Researcher: The target is a GNAT family acetyltransferase from Lachnospiraceae: MRVVLKPVERDDITDKVMARFEQPQTTYYFITNGDEEVGVIRIVDKKDGSRKRISPIWVMSEYRNKGYARQAILEAERVYGANDWCLETILQEKGNLHLYESLGYHQTGRIDKINDRMDIVYYEKD
The starting binder is a nanobody: QVQLQESGGGLVQAGGSLRLSCTVSGRTPNTIESGWFRQAAGKGREFVAAMDINTGRKYHTDSVKGRFTISKDSAKNTMYLQMNSLKPEDTAVYYCAHLTVKRVGGSLRLTINWGQGTQVTVSS

A model of the two together, with the target as the first chain:
Amino acid sequence: MRVVLKPVERDDITDKVMARFEQPQTTYYFITNGDEEVGVIRIVDKKDGSRKRISPIWVMSEYRNKGYARQAILEAERVYGANDWCLETILQEKGNLHLYESLGYHQTGRIDKINDRMDIVYYEKD
Amino acid sequence: QVQLQESGGGLVQAGGSLRLSCTVSGRTPNTIESGWFRQAAGKGREFVAAMDINTGRKYHTDSVKGRFTISKDSAKNTMYLQMNSLKPEDTAVYYCAHLTVKRVGGSLRLTINWGQGTQVTVSS
Repeated sequence: MRVVLKPVERDDITDKVMARFEQPQTTYYFITNGDEEVGVIRIVDKKDGSRKRISPIWVMSEYRNKGYARQAILEAERVYGANDWCLETILQEKGNLHLYESLGYHQTGRIDKINDRMDIVYYEKD
Repeated sequence: QVQLQESGGGLVQAGGSLRLSCTVSGRTPNTIESGWFRQAAGKGREFVAAMDINTGRKYHTDSVKGRFTISKDSAKNTMYLQMNSLKPEDTAVYYCAHLTVKRVGGSLRLTINWGQGTQVTVSS
């Protein structure tokens, strides 16, 4: 498995009104393995001293549980640097918690209760 | 075949609250972000709020931070925009949108599906 992040270009977008999802210092990538595009990762790097952010990371259902999300995060860290990352995720999605903790992310202790089924937890990696 | 339907708009006094809903009909298995946009009369469509479906990360434009909150109920396949402390400058048509991933041949593409919009009018 050799995961590479390929920047999403305008020609890969079917709707001209994508500018609002293309915020400053934000890049969408296709997660690739050889000729296969298996998912999407978005990285925010404001380059102002704030932490880099991963949000979202998404793998096509037929490619899930094969290590692609893990490798995409590791490749992002190789490209952007391994330190000073953050993200948020849903507490009730336990697989995501395990993935991030296995990669060295730790909960900050902040939890935002959204409704009876959804809490947002905050992670950082130094 | 994917249709987004907004509801909850209307006329409200300044300082009041509204909750917009966006319900999806049809299958959207590859949605990665959902959001709200608005368009005031004579102006372009502008970003209001978005949510990463898989990580829960929320984004709000600066002018609505602290007043508006995007949320989702996965059991109902419904996205919300809670709007508090409304101001006359919040008057607009509000649109929900889904950013989805589609495979076209051997390649992936990002696609936005838009709702039809719901009018919000804030009187002073």
Where do they meet?

Modeller: Across target strands carrying Tyr28, Arg53, Trp58 and Glu88, and a stretch from Asp11 to Gln23. All three binder CDRs and some framework take part. Numbering runs sequentially along each chain. Every structure and binding change here is computed, not measured.

Researcher: Any binding penalty from p.Pro29Asp/p.Asp52Asn in the binder?

Modeller: None; the prediction is a bonus, making this the best design so far, the baseline for further mutants. In CDR2, Asn52 keeps aspartate's hydrogen bond to target Ser55, adds one to its backbone and meets Pro56. In CDR1, Asp29 only grazes target Trp58. The amide's ability to donate hydrogen bonds may help, but neither replacement is isolated.

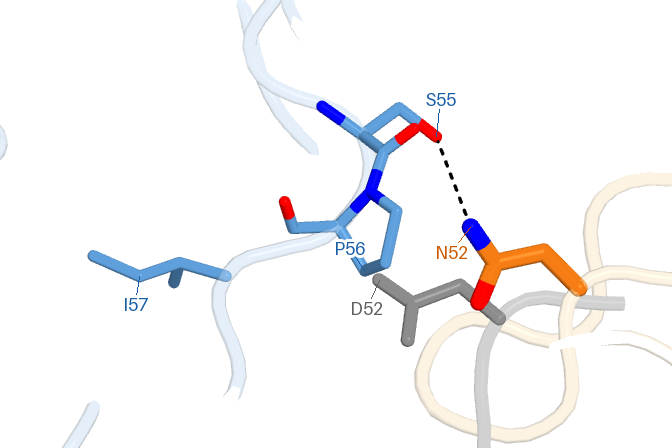
Binder p.Asp52Asn near target Ser55 and Pro56, with the old side chain gray, the new orange and target residues blue. Dashes in these pictures mark polar contacts in a single prediction; a bond that most other predictions lack is treated as absent in the text.

Researcher: Is p.Leu99Ile/p.Leu110Arg harmful or helpful to the complex?

Modeller: Harmful, as modelled. In CDR3, position 99 moves from target Tyr28 to Met18 and Phe21. Arg110 pairs with target Glu22 but loses leucine's contacts with Val8 and Phe30. A salt bridge may not repay placing charge in that greasy patch.

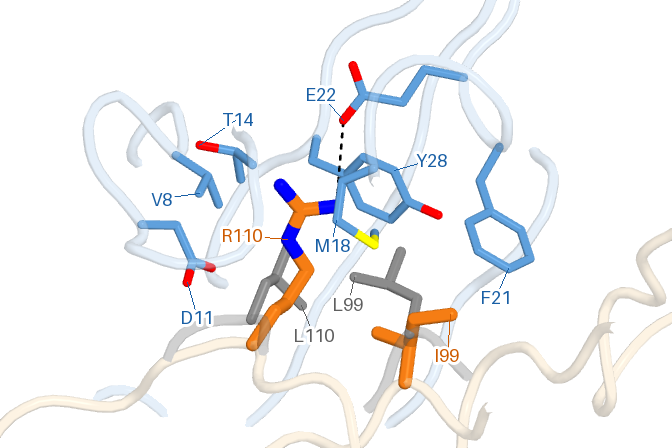
Binder p.Leu99Ile/p.Leu110Arg near target Val8, Phe21, Glu22 and Tyr28.

Researcher: Which way does p.Val101Phe shift predicted affinity?

Modeller: Downward. Like valine, this CDR3 phenylalanine touches target Val40 and Trp58, and it adds Gly39. CDR1 gains contacts, but binder Asn52, Leu99 and Leu108 lose some, suggesting that the ring displaces its neighbours.

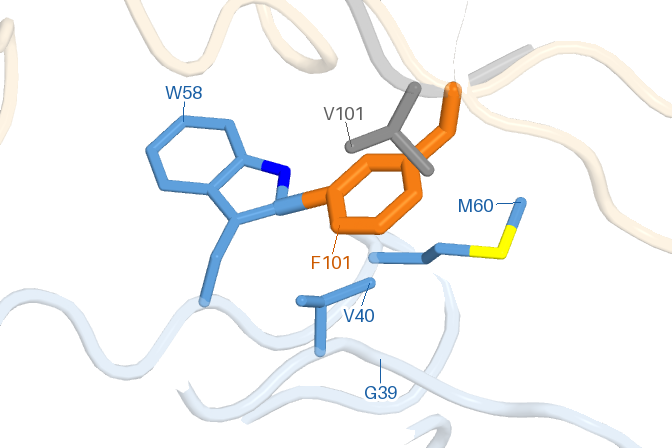
Binder p.Val101Phe near target Gly39, Val40 and Trp58.

Researcher: Any penalty from p.Arg103Gly/p.Leu108Ile?

Modeller: Yes, a large predicted one. In CDR3, Arg103 and the Leu108 backbone normally hydrogen-bond to target Glu37, while the leucine lies against Phe30, Gly39 and Met60. The mutant cannot be placed reliably, so its contacts offer no explanation.

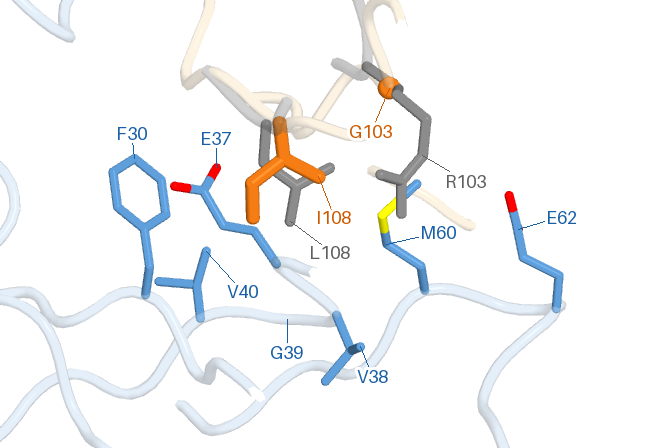
Binder p.Arg103Gly/p.Leu108Ile near target Phe30, Glu37 and Met60.

Researcher: Does p.Ser107Arg harm or help?

Modeller: Neither; it is computed as roughly neutral and is not kept. This CDR3 serine only brushes target Glu37. Arginine forms salt bridges with Glu37 and Asp12, but repulsion from nearby target Lys6 may offset them.

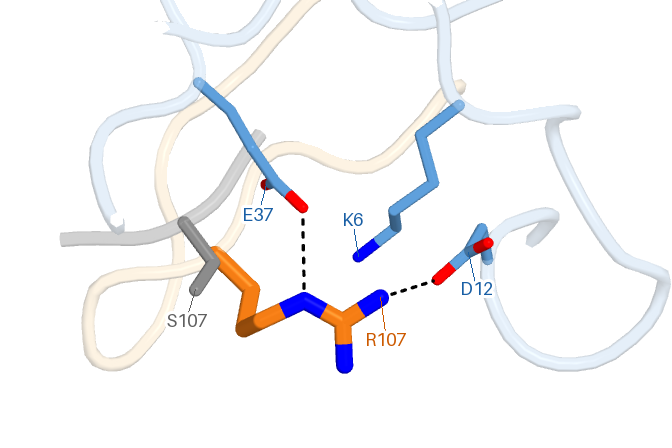
Binder p.Ser107Arg near target Lys6, Asp12 and Glu37.

Researcher: Predict the direction of affinity with p.Glu33Tyr/p.Thr55Arg/p.Arg57Asn.

Modeller: Likely steeply downward. Beforehand, Glu33 in CDR1 pairs with target Arg20, and Thr55 and Arg57 in CDR2 touch target Glu88. No trustworthy arrangement emerges afterwards. Losing an acid that faces a basic surface could matter, but the blame cannot be divided.

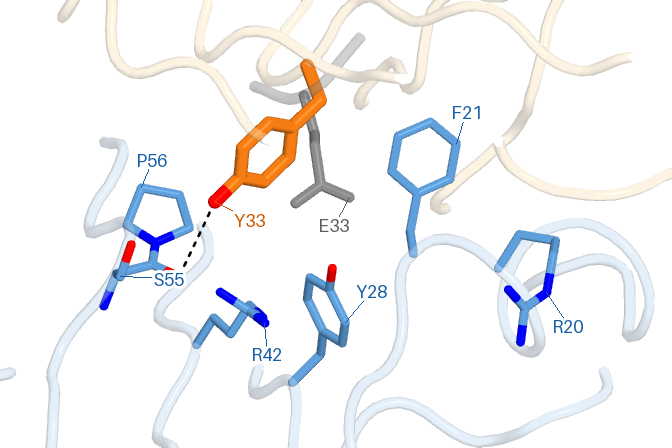
Binder p.Glu33Tyr near target Arg20, Phe21 and Arg42.

Researcher: Is there a binding cost to p.Ser107Arg/p.Ile112Thr?

Modeller: None; a gain is predicted, and both are kept. Arg107 again bridges target Asp12 and Glu37. Late in CDR3, Thr112 retains isoleucine's contact with target Val17 and adds Asp15, plausibly suiting that polar neighbour. Since Arg107 alone is neutral, the gain seems to need threonine, alone or in partnership.

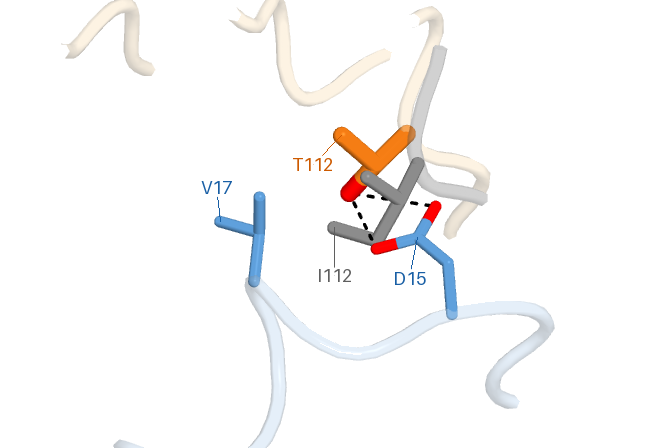
Binder p.Ile112Thr near target Asp15 and Val17.

Researcher: Is p.Asn54Phe harmful or helpful?

Modeller: Harmful in the predictions, so it is set aside. This CDR2 asparagine hydrogen-bonds to the backbone of target Ile57. Phenylalanine rests on Pro56 and Trp58 instead, and binder Thr55 loses its bond to target Glu88. In this setting, the packing apparently fails to repay those bonds.

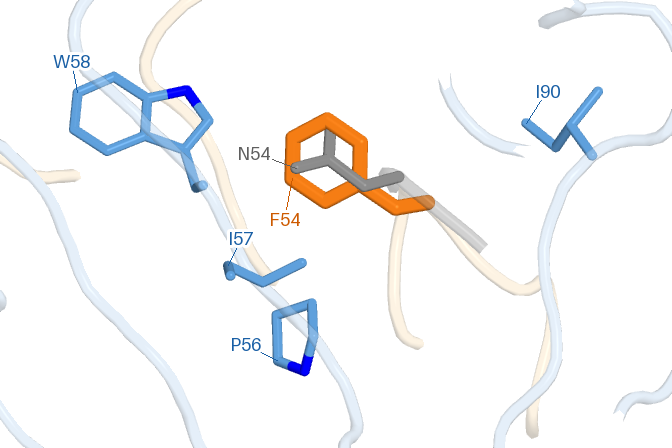
Binder p.Asn54Phe near target Pro56, Ile57 and Trp58.

Researcher: Where does p.Arg109Leu/p.Leu110Lys send affinity?

Modeller: Far downward, by prediction. Position 109 gives up its salt bridge with target Asp12 for a glancing touch on Phe30. Lys110 reaches target Glu22, but the backbone bonds to Asp12 and Thr14 disappear. CDR3 probably loses its alignment along that stretch.

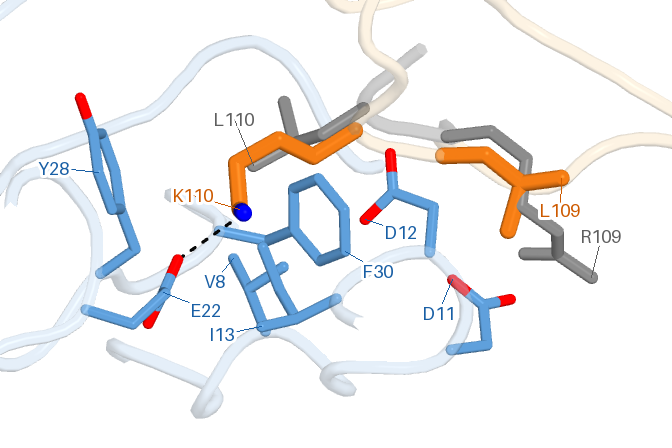
Binder p.Arg109Leu/p.Leu110Lys near target Asp12, Glu22 and Phe30.

Researcher: Any penalty from p.Leu99Ile/p.Arg109Asn?

Modeller: Yes, a penalty is expected. Ile99 adds target Val17 and Phe21 to leucine's Met18 contact, but Asn109 leaves Asp12 and scarcely reaches Phe30. Losing arginine's reach and charge could outweigh the packing, though isoleucine may itself be unfavorable.

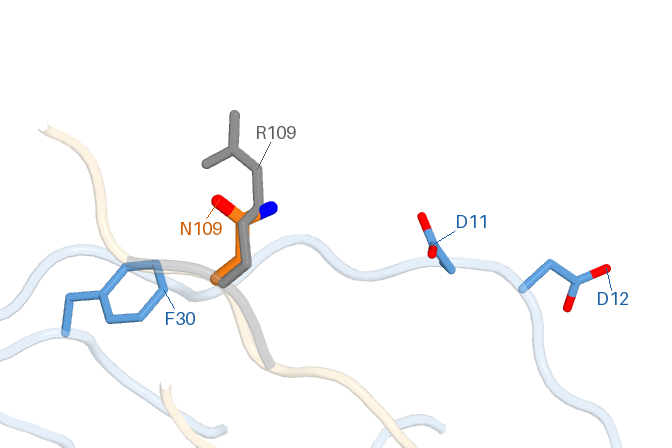
Binder p.Arg109Asn near target Asp11, Asp12 and Phe30.

Researcher: Does p.Arg57Ile/p.Leu108Val hurt or help?

Modeller: It hurts greatly in the model. Ile57 touches target Glu88 and Tyr122 but loses arginine's Glu88 salt bridge and Arg53 contact, and its CDR2 neighbours lose hydrogen bonds. The shorter Val108 loses target Gly39 and the backbone bond to Glu37. Both loops seem to loosen.

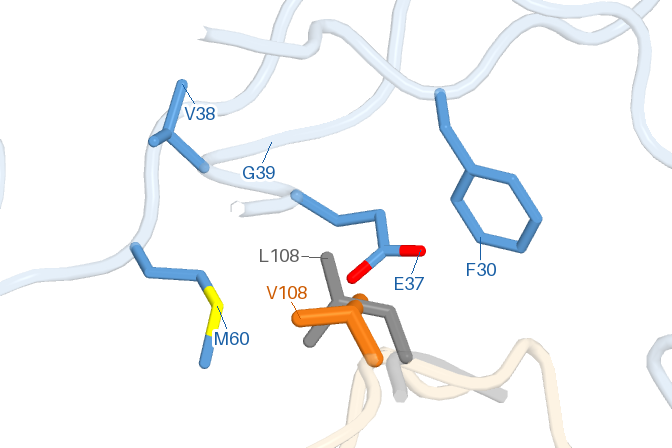
Binder p.Leu108Val near target Phe30, Glu37, Gly39 and Met60.

Researcher: Predict the shift in affinity from p.Arg57Ile/p.Leu99Arg.

Modeller: Affinity likely drops. Ile57 brings the same CDR2 losses, while position 99 trades target Met18 for Phe21, putting charge against a nonpolar ring. Either replacement could be responsible.

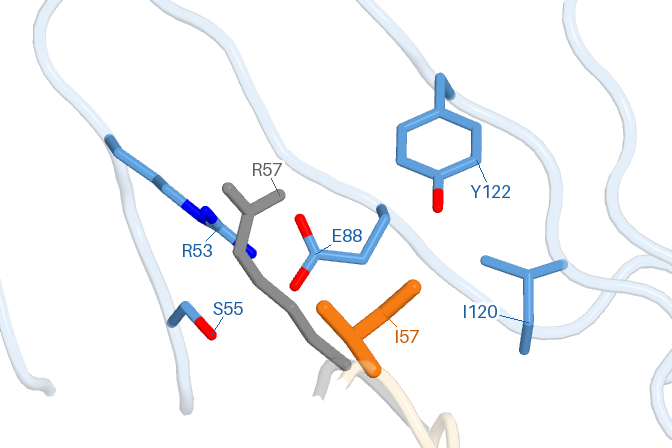
Binder p.Arg57Ile near target Arg53, Glu88 and Tyr122.

Researcher: Any binding penalty from p.Tyr59Met?

Modeller: None is predicted, and no bonus, so tyrosine stays. Its CDR2 hydrogen bonds to target Arg42, Arg53 and Ser55 give way to faint contacts with Arg20 and Gln23. Perhaps those bonds are worth little more than bonds to water.

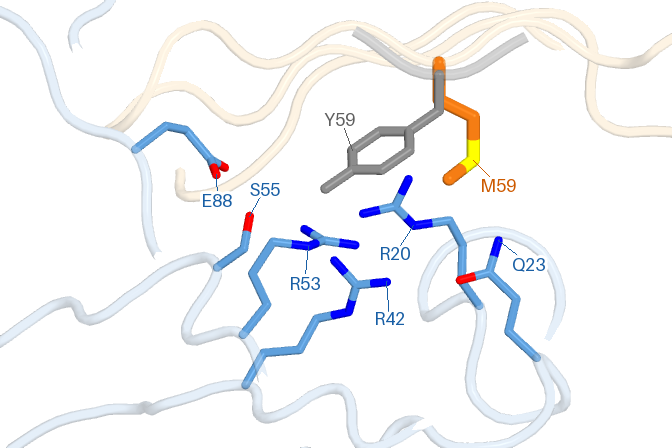
Binder p.Tyr59Met near target Gln23, Arg42, Arg53 and Ser55.

Researcher: Is p.Arg57Tyr harmful or helpful?

Modeller: Very helpful, as computed, and it joins the best design so far. Arginine pairs with target Glu88 but sits beside the equally positive Arg53. Tyrosine lies against both and hydrogen-bonds to Arg53. Removing charge cannot readily explain it all, given the isoleucine and asparagine mutants; the ring's reach and hydroxyl probably matter. Nearby, binder Asn54 loses its bond to target Ile57.

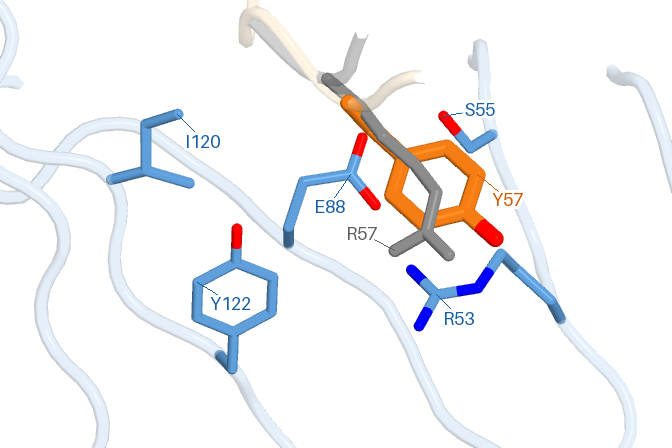
Binder p.Arg57Tyr near target Arg53, Glu88 and Tyr122.

Researcher: Which way does p.Thr111Val move affinity?

Modeller: Neither way; it is likely unchanged, and threonine stays. In CDR3, the similarly shaped valine swaps a hydrogen bond to target Thr14 for packing against it, suggesting that the hydroxyl is dispensable.

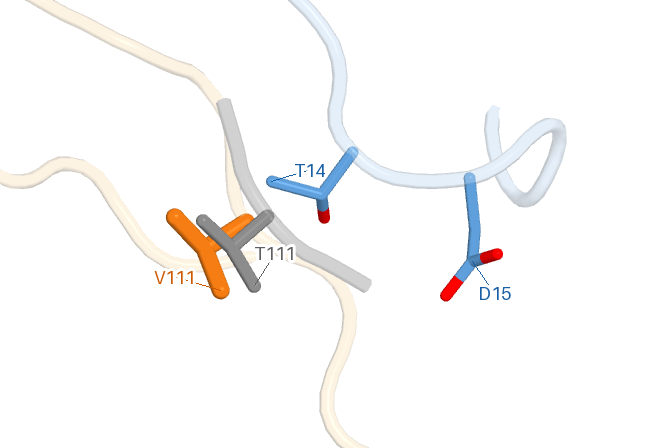
Binder p.Thr111Val near target Thr14 and Asp15.

Researcher: Any penalty from p.Asn54Phe/p.Lys58Pro/p.Thr111Val?

Modeller: None; a bonus is predicted, and all are kept. Phe54 again rests on target Pro56 and Trp58, but the asparagine it replaces now makes only faint contacts, so there may be less to lose. Binder position 58 has no lasting target contact before or after; proline might stiffen CDR2. Val111 meets target Thr14 as before. No single replacement can take the credit.

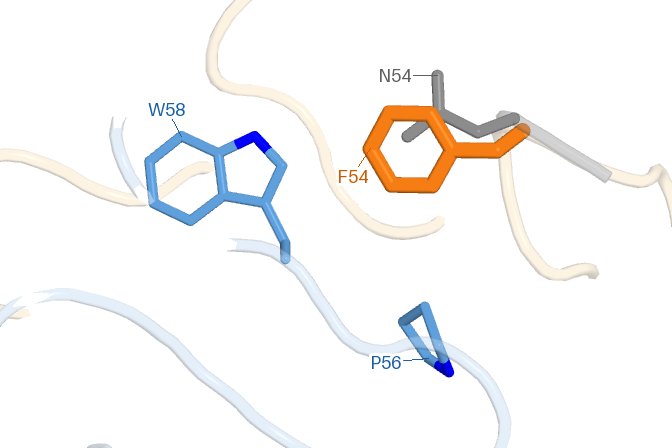
Binder p.Asn54Phe near target Pro56 and Trp58.

Researcher: Which design is best overall?

Modeller: That mutant, predicted to bind far better than the start, with a confidently modelled interface: QVQLQESGGGLVQAGGSLRLSCTVSGRTDNTIESGWFRQAAGKGREFVAAMNIFTGYPYHTDSVKGRFTISKDSAKNTMYLQMNSLKPEDTAVYYCAHLTVKRVGGRLRLVTNWGQGTQVTVSS
It carries p.Pro29Asp/p.Asp52Asn/p.Asn54Phe/p.Arg57Tyr/p.Lys58Pro/p.Ser107Arg/p.Thr111Val/p.Ile112Thr.

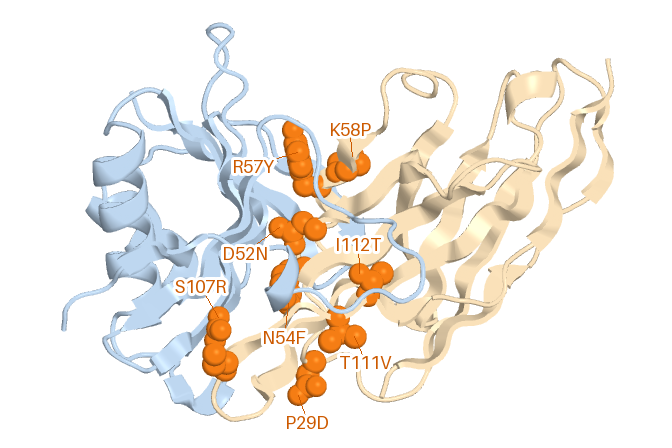
The final complex, with the target pale blue, the binder pale orange and side chains differing from the start as orange spheres.

Researcher: What does this target want from a binder?

Modeller: Most clearly, the predictions favor tyrosine at binder position 57, against target Arg53 and Glu88. Around it they retain Asn52 and Thr55 for hydrogen bonds to target Ser55 and Glu88, and Glu33 opposite target Arg42. Phenylalanine at 54 is favored only in combination.

In CDR3 they favor a compact Val101 against target Val40 and Trp58, and leucines at 99, 108 and 110 over the nonpolar surface around target Tyr28 and Phe30, with backbone bonds to Asp12, Thr14 and Glu37 intact. Binder Arg103, Arg107, Arg109 and Thr112 line the acidic rim, while 59 and 111 tolerate the nonpolar replacements tried.

The predictions argue against bulk at 101 and, from combined mutants only, against charge at 99 or 110, beta-branching at 57 or 108, and losing Arg109. An added salt bridge alone is no assurance of better predicted binding.